User: The target is 2-keto-4-pentenoate hydratase: MSGMTAIEKLAERFAKASREGARIPLAKLEAEGLIPGTLAEGMAAQRDFAGYWGKPVAGWKLAIRPDGEAVGAPMFDCCEVNEANVASFPLHGTEGIEVEICFTLSADIPAAAEGPLTRADLMRYIDEVHLGVELLRYRLAEKNQVPFPLFLADRLANHGFAIGPQVDKGIVEVFAGNGDTLPQLVVTEESVELFSATVKHPNVDPLAPLLAFANGALNTGGILKTGNVVTTGSLCGALPGTLSVDTHIRLGSVGAFTLSGPKE
The starting design is an 81-residue minibinder: MSYYQEAERLKEELDEEEIIEVFRLAAERAREEGYEDMAETFEEAAELVEENGLDDAVWYYVLNMYPEDLAEVLREYVRRR
Where do they meet?

Expert: The site is mostly loops, including target residues I64 to D67, N144 to F151, K200 to V204, and C236 and G237. The binder's fourth helix supplies D56, Y60, Y61 and M65, its first helix lays Y4 against target C236 and G237, and its third sets L48 on target P66. All structures and binding effects described here come from computation, not laboratory measurement.

User: Identify the impact of Y35L on binding strength.

Expert: Predicted binding strength increases, and this mutant becomes the current lead. Binder position 35 lies in a loop, and both tyrosine and the smaller leucine rest against target Q145, so the contacts don't explain the gain.

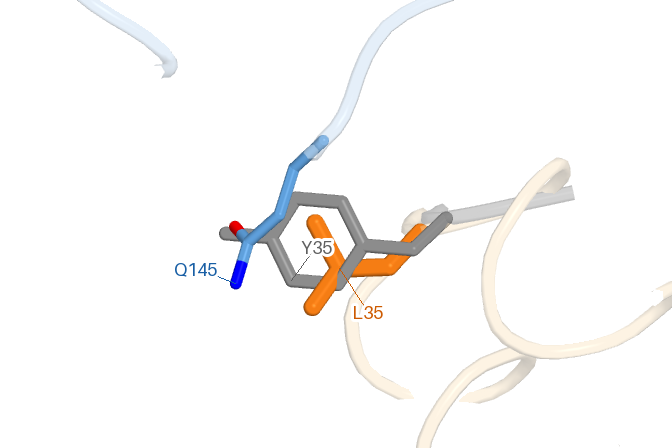
Y35L beside target Q145, with the old side chain in gray, the new one in orange and target residues in blue. These views use one predicted model apiece and draw its polar contacts as dashes; some don't hold up in repeat predictions, and the text doesn't count them.

User: Give a verdict on A57N: tighter, looser, or the same?

Expert: Tighter, by prediction, and the swap joins the current lead. In the binder's fourth helix, alanine only grazes target P202 and N203. Asparagine reaches target I64 and hydrogen bonds to N203 and the backbone of R65. Its amide probably satisfies polar groups that a methyl cannot.

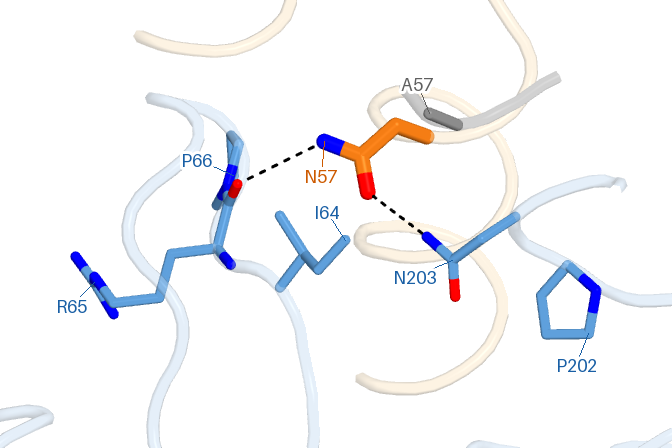
A57N among target I64, R65, P202 and N203.

User: If M38A and Y61W are made together, does the binder lose grip?

Expert: No, its grip is expected to tighten, and both swaps carry forward. In the fourth helix, W61 gives up tyrosine's hydrogen bond to target R65 but still lies against R65 and P66, and adds I64 and F148. In the third helix, A38 largely withdraws from target Q145, while binder Y66 settles against it. The broader ring plausibly helps, though this mutant cannot divide the credit.

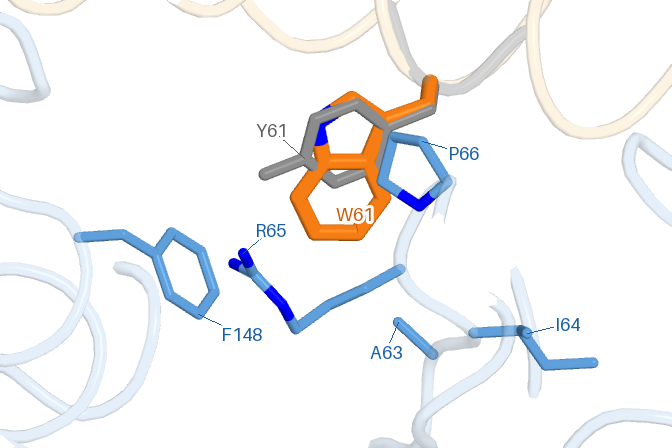
Y61W with target I64, R65, P66 and F148.

User: Does N57H with Y60F improve binding?

Expert: No, the pair is predicted to be roughly neutral, so the current lead stays. Like asparagine in the lead, H57 hydrogen bonds to the backbone of target I64 and R65, though it trades the bond to N203 for contact with P66. Binder F60 covers target K200 and P202 as tyrosine does, suggesting that the hydroxyl is dispensable.

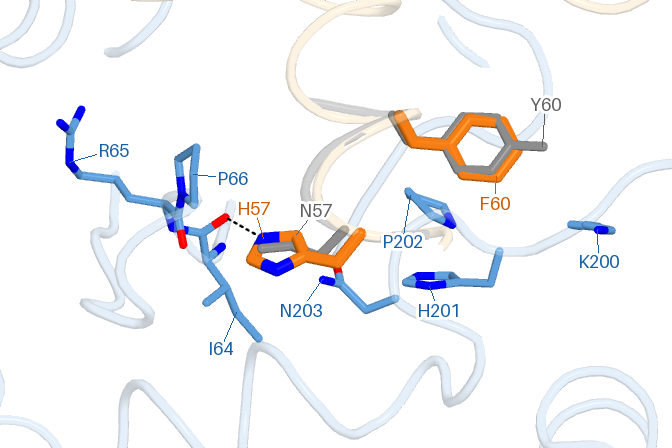
N57H and Y60F near target I64 to P66 and K200 to N203.

User: What is the impact of L48V plus N57M?

Expert: Computed binding strength falls sharply, and neither swap is kept. The shorter V48 loses target P66. M57 still touches target I64 but makes none of asparagine's hydrogen bonds, and binder M65 stops leaning on target N144. Either swap, or both, could be responsible.

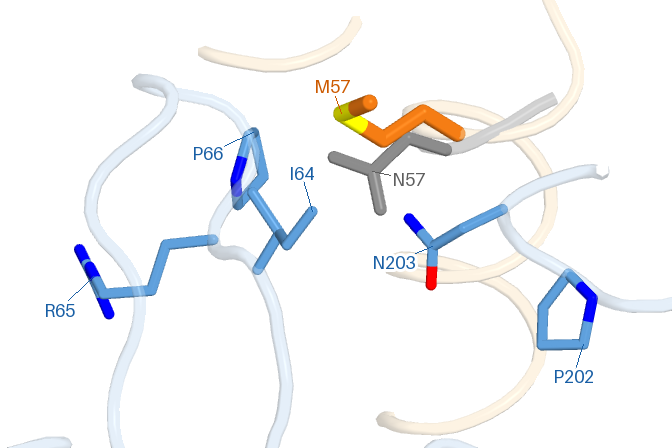
N57M among target I64, R65, P202 and N203.

User: Is Y4L tighter, looser, or the same?

Expert: Looser in the model, so the current lead keeps Y4. Its ring lies against target C236 and G237, which leucine only brushes. Glycine leaves the backbone exposed, and a flat ring probably covers that surface better than a branched side chain.

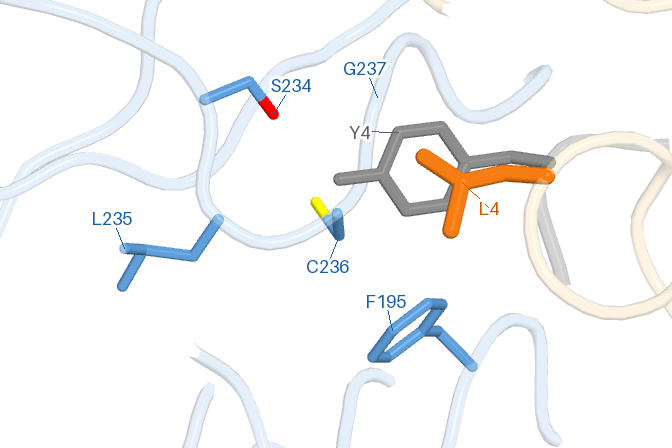
Y4L beside target F195 and S234 to G237.

User: Would the Y60S mutant lose grip?

Expert: No, its predicted grip stays about the same, and the lead is unchanged. Serine gives up the ring's contact with target K200 but stays against P202 and hydrogen bonds to its backbone, which may compensate. Binder K11 also ends up near the similarly charged target K200.

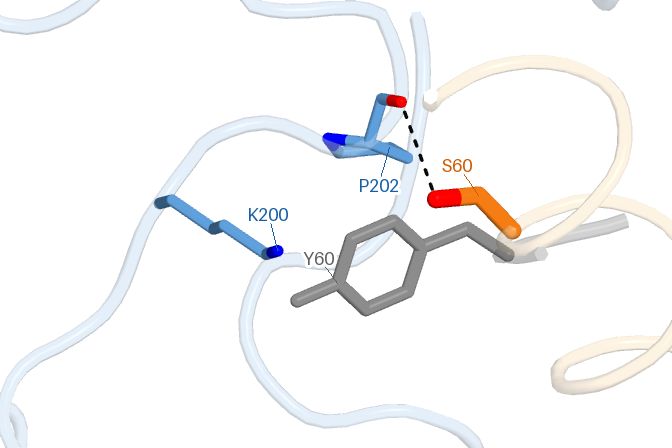
Y60S with target K200 and P202.

User: Does D37I improve binding?

Expert: No, it is modelled as roughly neutral and isn't adopted. This third-helix position shifts from target V146 and P147 to Q145 and V146. Binder A38 gains a backbone hydrogen bond to target Q145, while binder Y66 loses its contact there. A hydrophobic side chain seems to offer no net advantage.

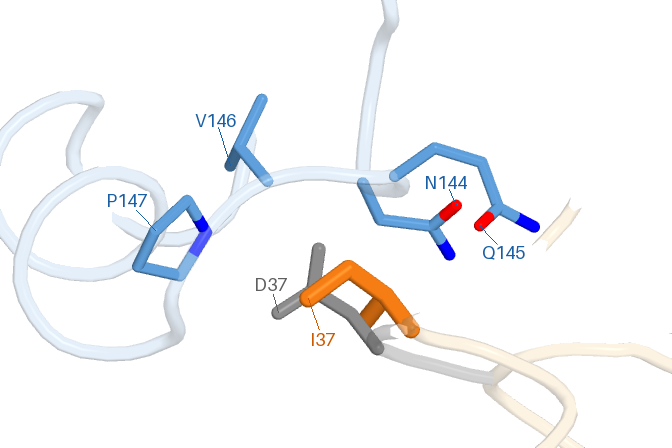
D37I along target N144 to P147.

User: Identify the impact of E33K.

Expert: Predicted binding strength is essentially unaffected, and the lead keeps E33. At this position in the binder's second helix, neither side chain makes lasting contact with the target, which probably explains why reversing the charge matters so little.

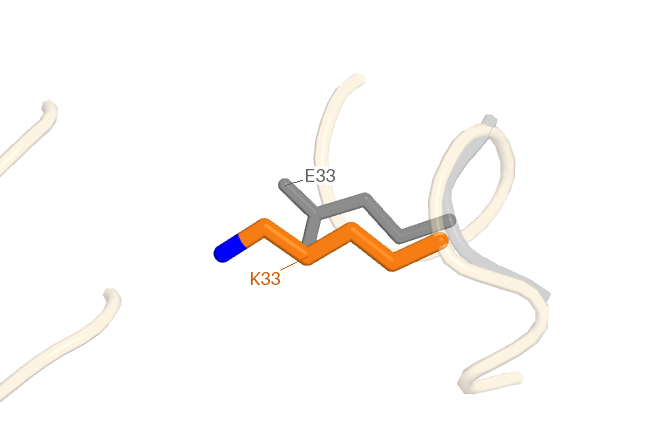
E33K, with no target residue near enough to be drawn.

User: What is the verdict on A38L with L48D?

Expert: Much looser, by prediction, so both are dropped. L38 only skims target Q145, as alanine does, while D48 loses target P66. Binder L35 and Y66 also come off target Q145. Binder Y66 gains a hydrogen bond to the target's N144 backbone, and binder E44 no longer sits near the like charge of target D67, but these apparently don't compensate. Losing leucine's hydrophobic contact with the proline is a plausible cause, though the swap isn't isolated.

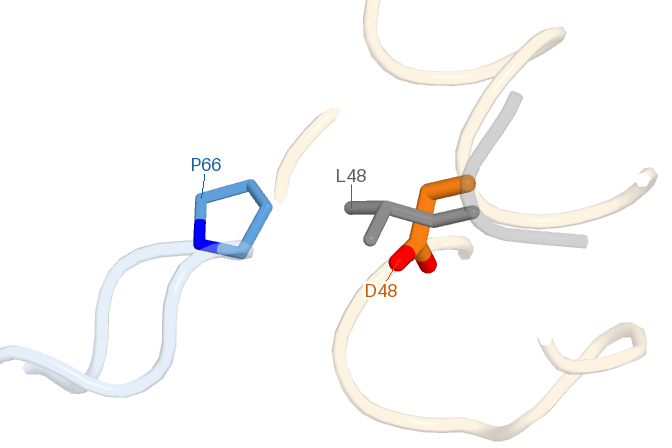
L48D beside target P66.

User: Would Y4F with D37E loosen the grip?

Expert: No, the modelled grip is about the same, and the current lead stands. F4 keeps a ring against target C236 and G237. The longer E37 retains aspartate's charge and its contacts with target V146 and P147, and also reaches Q145.

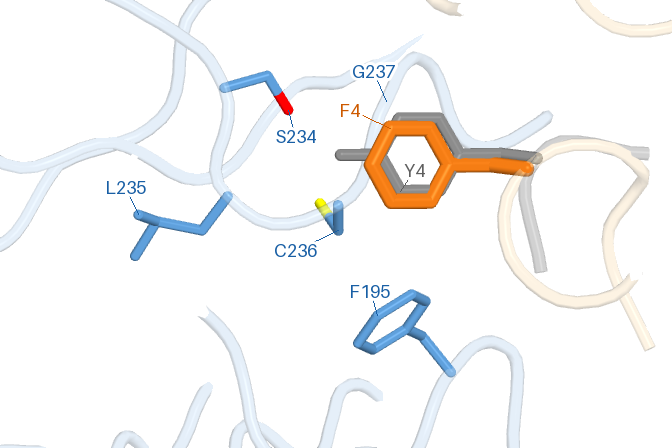
Y4F near target F195, C236 and G237.

User: Does D37N improve binding?

Expert: No, it is predicted to be roughly neutral, so D37 stays. Asparagine keeps target V146 and P147 and adds Q145. The binder doesn't appear to need a negative charge here.

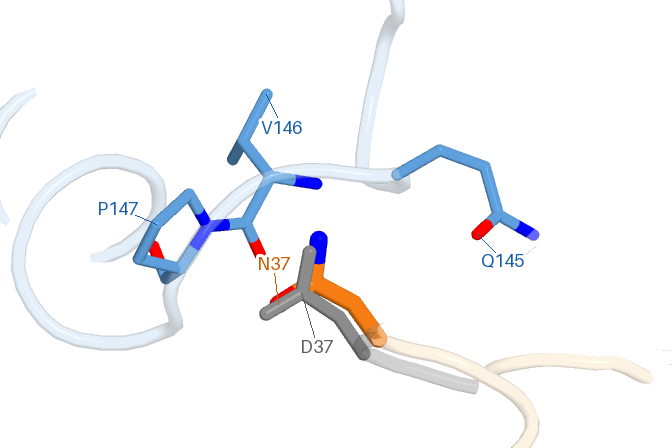
D37N with target Q145, V146 and P147.

User: How do Y4H and Y66T together affect binding strength?

Expert: It decreases greatly in the prediction, and neither swap is carried forward. H4 still lies on target C236 and G237, but T66, in a binder loop, hardly reaches target Q145, and binder L35 loses that contact too. The cost could come from uncovering that glutamine, from histidine's smaller, more polar ring, or from both.

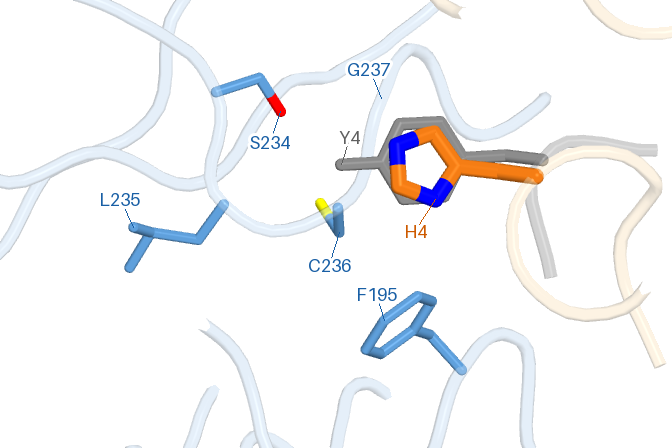
Y4H beside target F195 and S234 to G237.

User: Give a verdict on N57S.

Expert: About the same, as computed, and the lead retains N57. Serine keeps the hydrogen bond to target N203 but loses those to the backbone of I64 and R65. Since the histidine mutant does the reverse and also holds level, either set of polar partners may be enough.

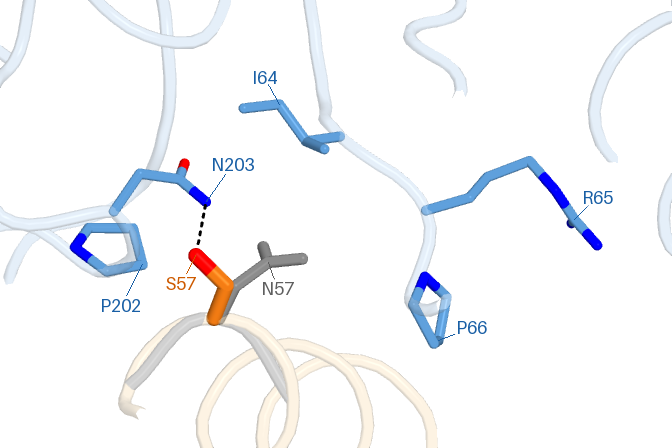
N57S among target I64, R65, P202 and N203.

User: If W61A is made, does the binder lose grip?

Expert: Yes, its grip is expected to loosen, so W61 stays. Alanine keeps target P66 but loses I64, R65 and F148. Binder M65 picks up target F148, while binder Q5 loses its hydrogen bond to the target's S196 backbone. This suggests that the large ring is valuable for spanning separate stretches of the target.

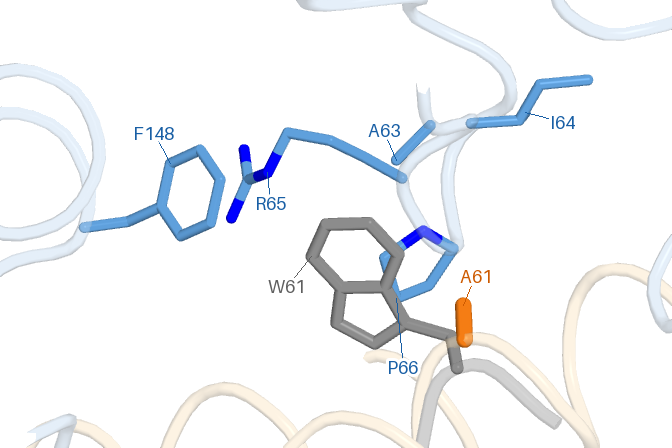
W61A with target I64, R65, P66 and F148.

User: Does Y4S improve binding?

Expert: No, it makes predicted binding far worse and is discarded. Serine has no stable contact with the target, leaving C236 and G237 uncovered. Binder Q5 also loses its bond to target S196, and binder M65 no longer rests on target N144. Removing the ring may unsettle the wider interface.

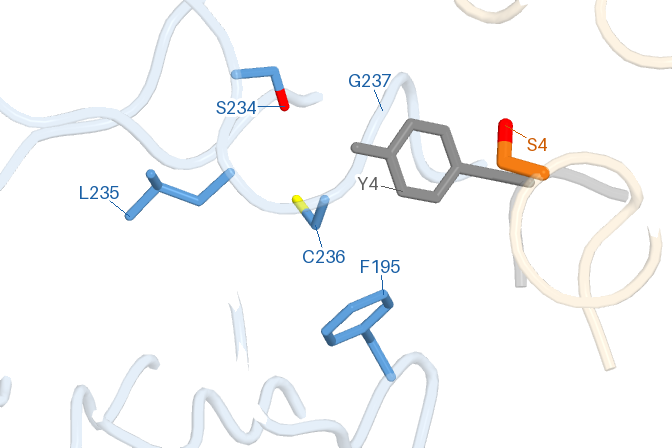
Y4S near target F195, C236 and G237.

User: Identify the impact of Y4F alone.

Expert: Computed binding strength is about unchanged, and the current lead stays. Phenylalanine covers target C236 and G237 as tyrosine does. Set beside the leucine and serine mutants, this points to the ring as the useful part, with the hydroxyl optional.

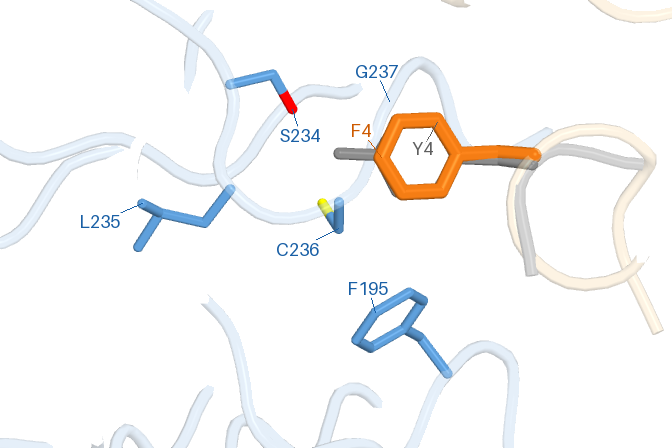
Y4F beside target F195 and S234 to G237.

User: Which design is best overall?

Expert: The one carrying Y35L, M38A, A57N and Y61W. It is predicted to bind far better than the start, and its interface is modelled with confidence.
Its sequence is: MSYYQEAERLKEELDEEEIIEVFRLAAERAREEGLEDAAETFEEAAELVEENGLDDNVWYWVLNMYPEDLAEVLREYVRRR

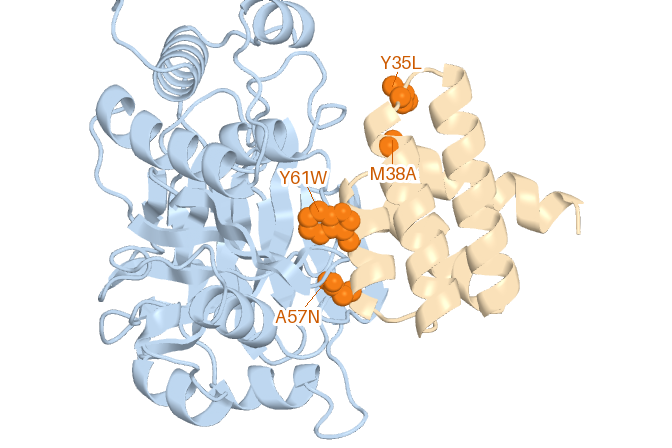
The whole final complex, with the target in pale blue, the binder in pale orange and the side chains that differ from the start as orange spheres.

User: What does this target want from a binder?

Expert: The predictions favor tyrosine or phenylalanine at binder position 4, over target C236 and G237, and tryptophan at 61, spanning target I64 to P66 and F148. At binder position 57 they favor a polar side chain that hydrogen bonds to target N203 or the backbone of I64 and R65: asparagine, serine or, judging from a paired swap, histidine. Binder position 35 does better with leucine than tyrosine. Keeping binder L48 on target P66 and binder Y66 on target Q145 also looks useful, though that evidence comes from double mutants.

Binder positions 33, 37 and 60 tolerate the swaps tried. The predictions argue against leucine or serine at 4, alanine at 61, and the pairs L48V with N57M, A38L with L48D, and Y4H with Y66T.